# Fitting a minibinder to a strand edge of ImuA

An exposed protein strand poses a mixed chemical problem. Its backbone offers hydrogen bonds, but water already satisfies them, and a partner must also accommodate whichever greasy and charged side chains lie nearby. The site here, on the translesion DNA synthesis-associated protein ImuA from Chromatiaceae, combined a largely hydrophobic strand, charged loops and a neighbouring helix.

All structures and outcomes below were computed, and none was measured.

Target sequence: MSIQELLARRPDLWQGRVAQDLAPAGVPTGHAALDRELPWGGWPPGSLSELLGEQPADGFGLVLPALARLSAQSRWLLLVDPPLQPFAPALAAQGVGLERLVLVSAGERCAWAAEQGLRSGACAAVLLWGGRWDATALRRLQLAAAAGEALAFLFRDPGAARQPSPAALRLQVQTAPTGYRVTVLKQRGGRAGAVLHLPFTGAVAPQEAGDAQLRSKVRAV

Starting 67-residue minibinder: MRVKIIADVDDEEFTRFVDLEDDELTEEDRKEVKRKAEELKEFLERLFGDDNPEMYVKDENGEIIFI

Predicted structure:
């Protein structure tokens, strides 16, 4: 009996433990409810995740706990054409180490800059906003993320949901005064349709990113 | 103090933040900023190949600091 035949007879294995056991471990989102919903237990590794929101900055707060975790590691974080100049003290207050964080103003070359960053293996994550994304461009981002083993986050407007996408994960994010309302539009290896309310987590504790943040704090004094 | 290392390549601008212990730029701070500028240059070379970016340093008010 093949594994496919076993899974056909035991759909509970497919929908639960077997699907999770086959997926590589993701980067924790900082929200336990979201981590439990995602097949990777977090943001999908080496993959493109789309965050769809009404405002250009929607979803950025949702990824900050993962950025804080990644910023304590040895690889770069690249932010391509962020909608507002990130205020460095605000990022640091959220636990994001600035040591290997690079902002880029790329304009019309944002897709190319993001693809090079992802493919290089030098970046743990690349975040990008806006741009025009046909199926070929999205596939290039997905392949580059896989090649470099990096997380790609693409922030798009809600109309993007009508376009098919190769992304491993697509979330609609609505920012409210009390937190995020997150709708799973697509997840590879899991079911779409879940709606989660994720309270604001506040500042990320310095202990997980402590060495980088402690050094930044000492230097700022 | 916090300063920005800026690298310009064609129409692209790359910014890296550097936190320094002192309120005025010491010679040790200048060496650290120069080291981090070389790190940024190496990162950009890895991403885009053999680039020769124009590099400079600004304070948070946007004023250029000579290193």
């Amino acid at each position: 009996m093949s594994i496919q035949e076993l899974l056909a007879r035991r759909p509970d294995l497919w929908q639960g433990r077997v699907a999770q056991d086959l997926a590589p471990a993701g980067v924790p989102t900082g929200h336990a409810a979201l981590d439990r919903e995602l097949p990777w237990g977090g943001w999908p590794p080496g993959s493109l995740s789309e965050l769809l929101g009404e405002q250009p900055a929607d979803g950025f707060g949702l990824v900050l706990p993962a950025l804080a975790r990644l910023s304590a590691q040895s690889r770069w974080l690249l932010l391509v054409d962020p909608p507002l100049q990130p205020f460095a003290p605000a990022l640091a207050a959220q636990g994001v180490g600035l040591e290997r964080l690079v902002l880029v103003s790329a304009g019309e070359r944002c897709a190319w800059a993001a693809e090079q960053g992802l493919r290089s293996g030098a970046c743990a994550a690349v975040l990008l906003w806006g741009g025009r994304w046909d199926a070929t461009a999205l596939r290039r981002l997905q392949l580059a993320a896989a090649a470099g083993e990096a997380l790609a986050f693409l922030f798009r407007d809600p109309g993007a949901a009508r376009q098919p996408s190769p992304a491993a994960l697509r979330l609609q994010v609505q920012t409210a005064p009390t937190g995020y309302r997150v709708t799973v539009l697509k997840q590879r290896g899991g079911r779409a349709g879940a709606v989660l309310h994720l309270p604001f987590t506040g500042a990320v504790a310095p202990q997980e990113a402590g060495d980088a943040q402690l050094r930044s704090k000492v230097r700022a004094v | 103090m916090r300063v920005k290392i800026i690298a310009d390549v064609d129409d692209e601008e790359f910014t890296r933040f550097v936190d320094l212990e002192d309120d005025e730029l010491t010679e040790e701070d200048r060496k650290e900023v120069k080291r981090k500028a070389e790190e940024l240059k190496e990162f950009l070379e890895r991403l885009f190949g053999d680039d020769n970016p124009e590099m400079y340093v600004k304070d948070e008010n946007g004023e250029i600091i000579f290193i």

In the starting model, Glu13 and Thr15 on the binder's second strand made backbone hydrogen bonds with target Ser105 and Leu103. The binder's first helix lay across target Trp76 and Val102 and reached the helix running from Trp112 to Ser120. A script chose the mutations and applied them to the best design so far, called the baseline.

## 1. Arg16 to Asn

For predicted binding, Arg16 to Asn made little difference. On the binder's second strand, arginine had rested against target Trp76 and engaged Glu99 through a salt bridge and a hydrogen bond to its backbone. Asparagine instead bonded to the backbones of target Leu98, Glu99 and Leu101, perhaps an even trade. The baseline kept arginine.

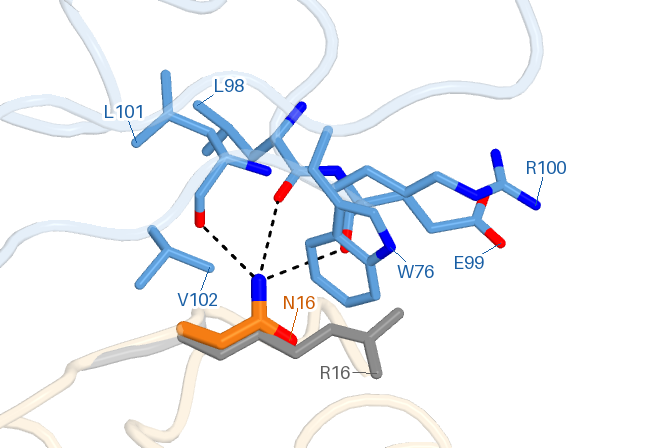
Binder Arg16 to Asn, with the old side chain gray, the new one orange and target residues, including Trp76, Leu98, Glu99 and Leu101, blue. Only one of the repeated predictions is pictured each time, with dashes for its possible hydrogen bonds; the discussion ignores those that don't recur across predictions.

## 2. Phe14 to Leu

The Phe14 to Leu variant was predicted to be a worse binder than the baseline. This strand position still touched target Val102 and Val104, although a smaller side chain may have covered them less fully. Binder Asp10 also lost its salt bridge to target Arg109. Phenylalanine stayed.

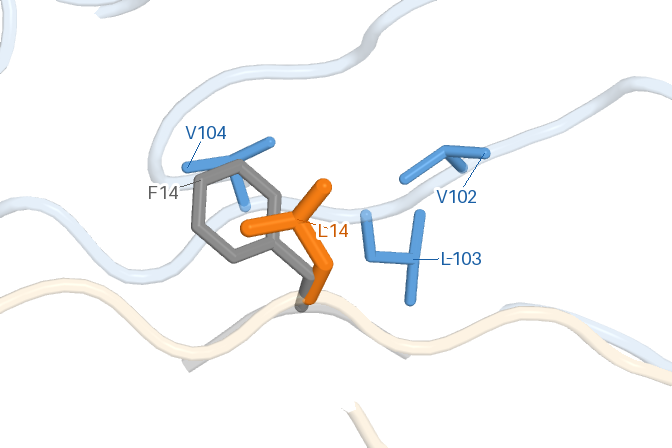
Binder Phe14 to Leu beside target Val102, Leu103 and Val104.

## 3. Leu20 to Tyr and Leu47 to Gln

When Leu20 to Tyr and Leu47 to Gln were introduced, predicted binding declined sharply. Binder Leu20, on the second strand, had made no consistent contact, whereas Leu47, on the helix, had sat against target Gly117 and Ser120. The discarded variant could not be placed reliably. A polar amide may have suited that shallow surface poorly, but neither mutation was tested alone.

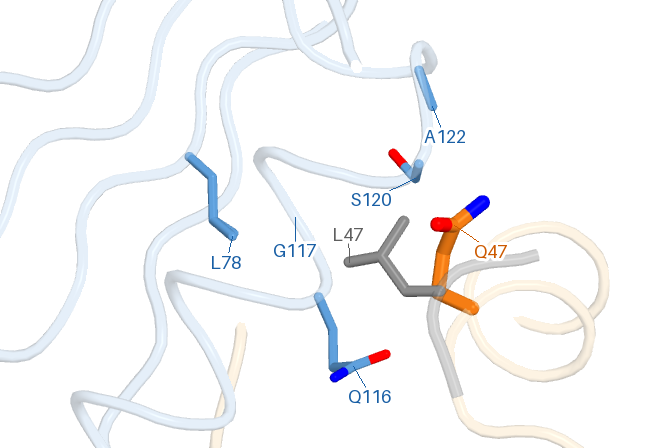
Binder Leu47 to Gln, overlaid on the baseline pose, near target Leu78, Gly117 and Ser120.

## 4. Asp11 to Gly and Leu40 to Phe

The predicted change for Asp11 to Gly with Leu40 to Phe was an increase in binding. In the binder's loop, aspartate had only grazed target Ser105, and glycine made no lasting contact. On the helix, phenylalanine met target Val102, as leucine had. Binder Arg2 gained contact with target Leu98, and binder Glu39 with target Trp76, while binder Asp10 exchanged its salt bridge to target Arg109 for a backbone hydrogen bond.

The ring may have filled space better, or glycine may have relaxed the loop. Both mutations were carried into the new baseline.

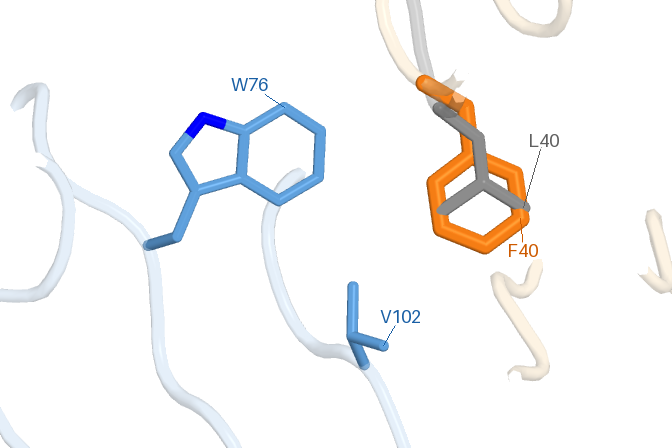
Binder Leu40 to Phe beside target Trp76 and Val102.

## 5. Ile67 to Leu

Modelling Ile67 to Leu left binding essentially unaffected. The binder's last residue had no persistent target contact in either form, so there was probably little for this swap to disturb. It was not kept.

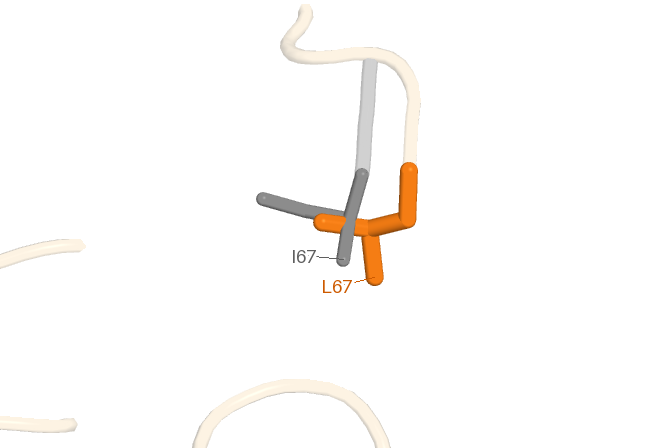
Binder Ile67 to Leu, with no target residue near enough to draw.

## 6. Glu13 to Asp

Glu13 to Asp was largely inconsequential for predicted binding. The strand residue lost its backbone hydrogen bond to target Ser105 and only brushed Leu103, Val104 and Ser105. Meanwhile, binder Asp10 regained its salt bridge to target Arg109 and touched Trp112, which may have compensated. The baseline was unchanged.

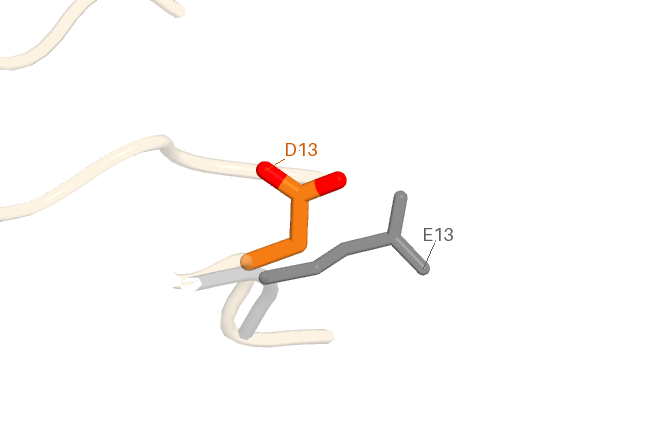
Binder Glu13 to Asp, with no target residue within drawing distance.

## 7. Phe40 to Tyr and Leu47 to Glu

The variant combining Phe40 to Tyr and Leu47 to Glu was a far worse predicted binder and was dropped. These helix positions had covered target Val102 and the Gly117–Ser120 surface, respectively, but no dependable arrangement emerged afterwards. Burying a charge is costly, making glutamate a plausible cause, though tyrosine's hydroxyl could also have contributed.

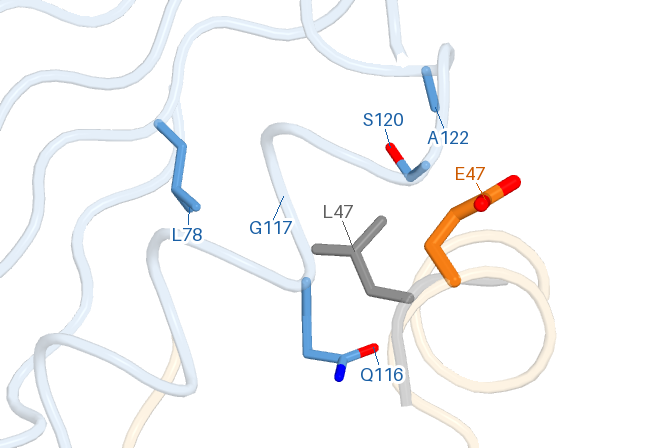
Binder Leu47 to Glu with target Leu78, Gln116, Gly117 and Ser120.

## 8. Leu47 to Lys and Phe48 to Tyr

With Leu47 to Lys and Phe48 to Tyr, predicted binding fell steeply. Binder Leu47 had lain over target Gly117 and Ser120, with its helix neighbour Phe48 against target Trp112, Ala113 and Gln116. The new contacts were too uncertain to read, and the baseline stood. Neutral polar, negative and positive replacements for Leu47 had now all accompanied large losses, suggesting a need for hydrocarbon there, although each came with another mutation.

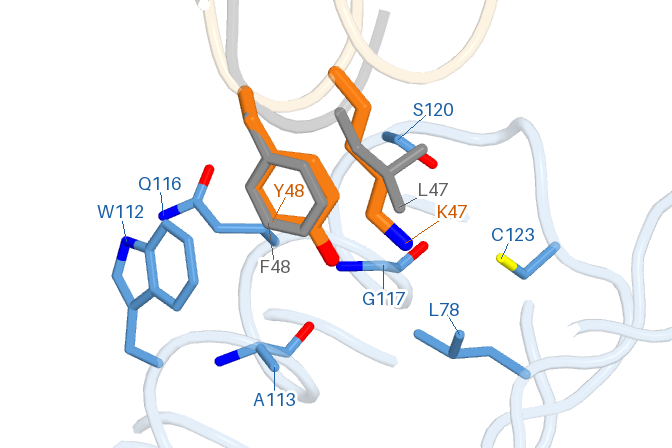
Binder Leu47 to Lys and Phe48 to Tyr, overlaid on the baseline pose, near target Trp112, Ala113, Gln116, Gly117 and Ser120.

## 9. Thr15 to Met

Thr15 to Met brought no appreciable change in computed binding. The strand kept its backbone hydrogen bond to target Leu103, and methionine added packing against that residue, but binder Phe17 lost its own contact there. One contact may simply have replaced another. Threonine was retained.

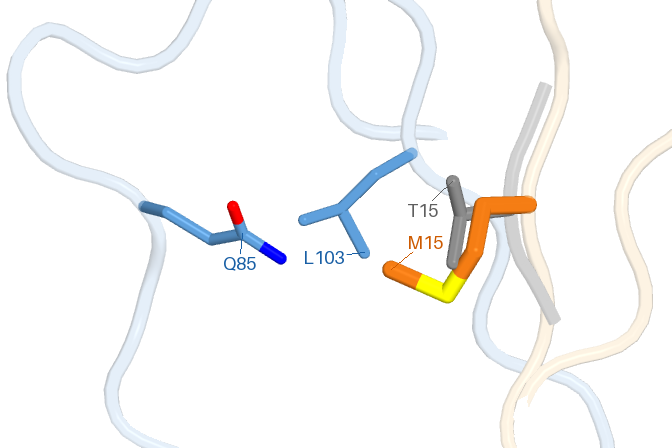
Binder Thr15 to Met beside target Gln85 and Leu103.

## 10. Glu39 to Trp

In the model, Glu39 to Trp appeared to impair binding severely. On the binder's helix, glutamate had touched target Trp76 and formed a salt bridge with Arg100, despite lying near the like-charged Glu99. Tryptophan contacted these same residues but could not pair charges, and binder Phe17 lost contact with target Ala88. Excess bulk, lost charge or both may explain the result. The baseline kept glutamate.

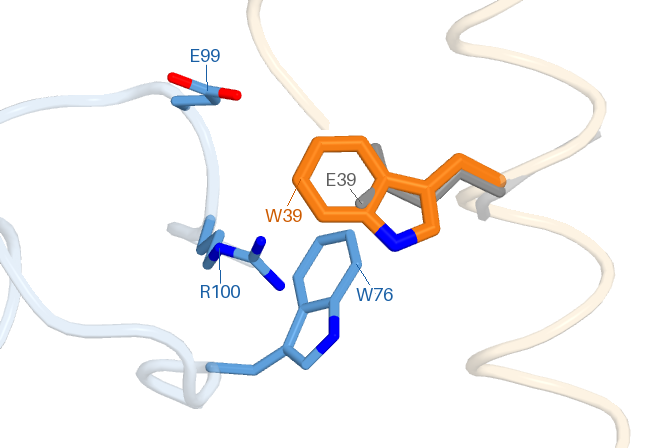
Binder Glu39 to Trp among target Trp76, Glu99 and Arg100.

## 11. Phe17 to Trp and Arg46 to Phe

For predicted binding, Phe17 to Trp with Arg46 to Phe was very harmful. On the binder's strand, Phe17 had nestled among target Ala88, Leu98, Leu101 and Leu103. On its helix, Arg46 had hydrogen-bonded to the backbone of target Ser120 and touched Ala122. Tryptophan may have been too large, and a phenyl ring cannot supply that bond, but without a trustworthy complex the cause remained open. Neither mutation was kept.

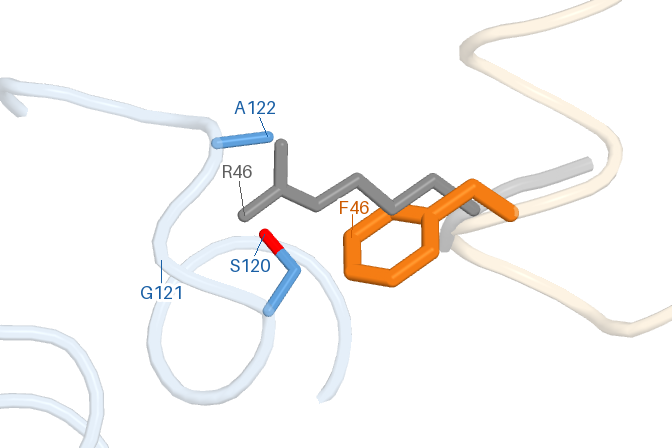
Binder Arg46 to Phe, overlaid on the baseline pose, near target Ser120, Gly121 and Ala122.

## 12. Arg16 to Asn

Retried on the updated baseline, Arg16 to Asn again gave about as good a predicted binder. Asparagine gave up arginine's contact with target Trp76 and salt bridge to Glu99, while bonding to the backbones of Glu99 and Leu101. Binder Phe40 picked up target Trp76, and binder Phe17 lost target Leu98. Binder Glu39 lost both target Trp76 and its bridge to Arg100, suggesting that losing this bridge did not by itself explain variant 10. Arginine stayed.

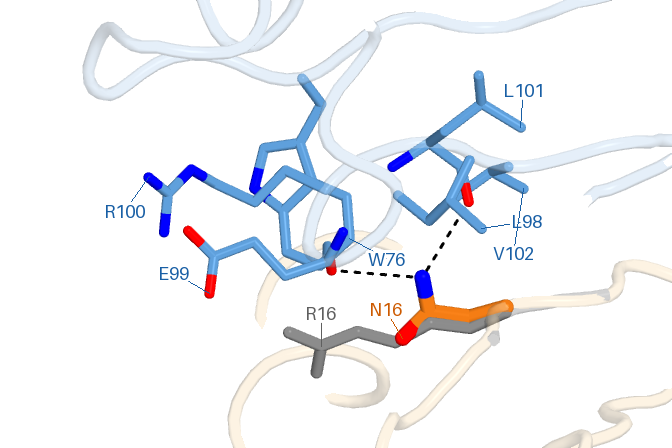
Binder Arg16 to Asn near target Trp76, Glu99 and Leu101.

## 13. Glu39 to Tyr and Arg46 to Gln

When Glu39 to Tyr and Arg46 to Gln entered the binder's helix, predicted binding declined greatly. Tyrosine lay against target Trp76 and Arg100 without a salt bridge. Glutamine still touched target Ala122 but lost the hydrogen bond to Ser120. Binder Asp10 and Glu12 both gained contact with target Trp112, evidently not enough to compensate. The rejected pair fitted the idea that rings suited position 39 poorly, though either mutation could have contributed.

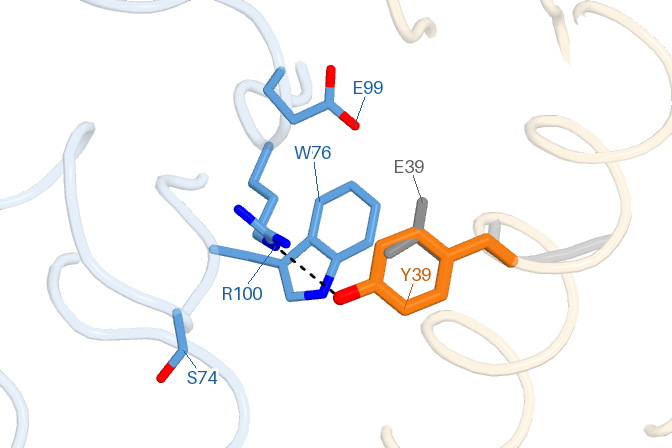
Binder Glu39 to Tyr near target Ser74, Trp76, Glu99 and Arg100.

## 14. Glu12 to Leu and Arg16 to Trp

The predicted change in binding for Glu12 to Leu with Arg16 to Trp was negligible. On the binder's strand, leucine kept glutamate's contacts with target Ala106 and Arg109 and added Trp112. Tryptophan retained target Trp76 and the bond to Glu99's backbone, and leaned on Glu99 and Val102 without a salt bridge.

Binder Lys36 also lost its bridge to target Glu99, binder Glu39 no longer lay near that charge, and binder Phe17 lost target Leu101. Gains and losses may have cancelled, and the baseline remained.

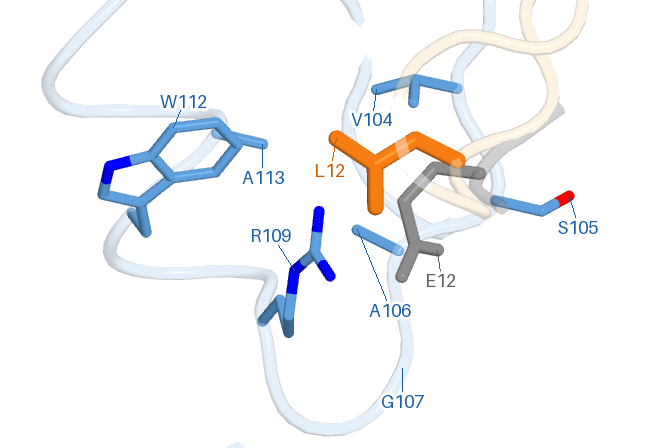
Binder Glu12 to Leu near target Ala106, Arg109 and Trp112.

## 15. Arg2 to Lys and Phe14 to Ile

Modelled together, Arg2 to Lys and Phe14 to Ile appeared to weaken binding. On the binder's first strand, arginine had contacted target Ala88 and Leu98, whereas lysine merely skimmed Pro89. Isoleucine kept target Val104 but lost Val102. This echoed the cost of shrinking Phe14 in variant 2, although lysine might have shared the blame. Both were discarded.

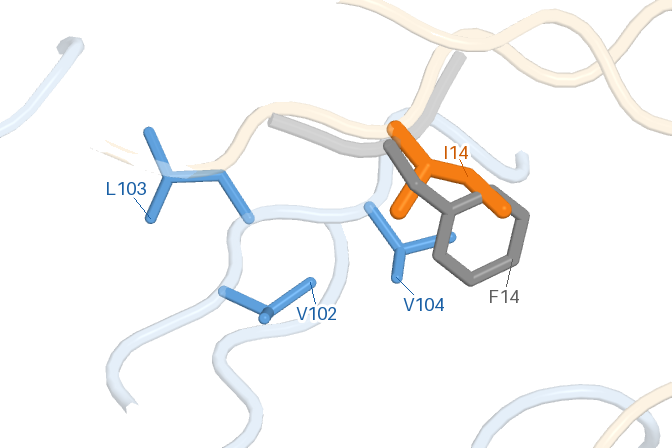
Binder Phe14 to Ile beside target Val102, Leu103 and Val104.

## 16. Phe40 to Ile

Phe40 to Ile was harmful to predicted binding and was not adopted. The helix position still contacted target Val102, but binder Arg2 lost target Leu98, and binder Glu39 lost its bridge to target Arg100. Isoleucine is smaller and branches near the backbone, so it may have supported the surrounding packing less well.

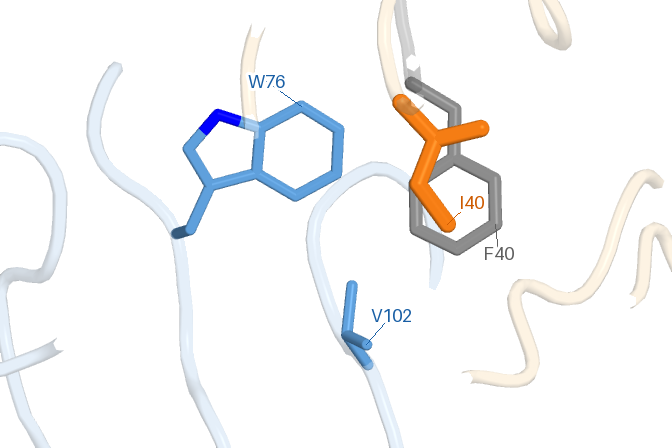
Binder Phe40 to Ile beside target Trp76 and Val102.

## 17. Glu12 to Met

The Glu12 to Met variant was predicted to bind better and became the baseline. Methionine preserved the strand's contacts with target Ala106 and Arg109 and reached Trp112. Its flexible, sulfur-containing chain plausibly suited that aromatic surface. Leucine had reached the same residues without a net gain, so either side-chain shape mattered or the accompanying Arg16 to Trp had masked a benefit.

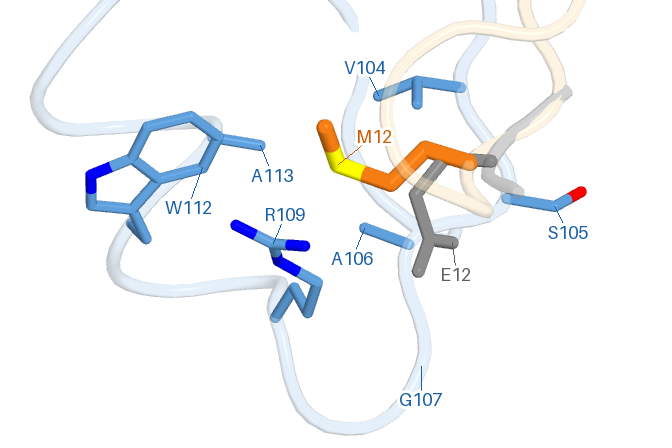
Binder Glu12 to Met near target Ala106, Arg109 and Trp112.

## What the predictions favored

The best design carried Asp11 to Gly, Glu12 to Met and Leu40 to Phe, and was predicted to bind far better than the start.

Final sequence: MRVKIIADVDGMEFTRFVDLEDDELTEEDRKEVKRKAEEFKEFLERLFGDDNPEMYVKDENGEIIFI

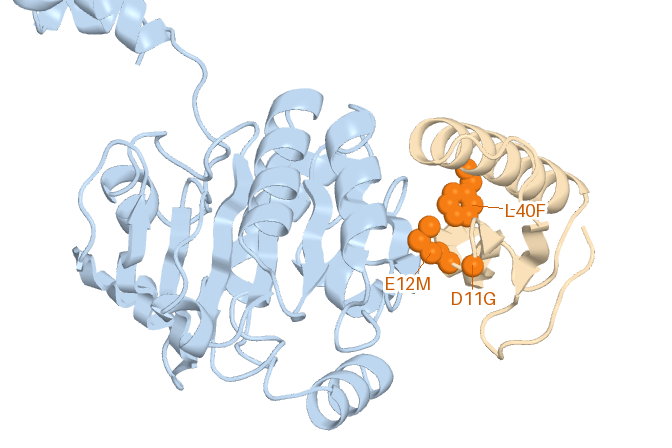
The final complex, with the target pale blue, the binder pale orange and side chains that differ from the start as orange spheres.

The predictions favored a binder strand paired through positions 13 and 15 with target Ser105 and Leu103, surrounded by hydrophobic packing. Methionine suited binder position 12, beside target Trp112. Phenylalanine outperformed the smaller side chains tried at binder positions 14 and 40, over the target's strand valines. Binder Phe17, Phe43, Leu47 and Phe48 completed the greasy face, and Arg46 donated a hydrogen bond to target Ser120, though none of these was tested alone.

The models tolerated the substitutions tried at binder positions 13, 15, 16 and 67. They favored keeping glutamate and avoiding a bulky ring at 39. On the less certain evidence of paired mutations, they also argued against replacing Arg46 or putting a polar or charged side chain at 47.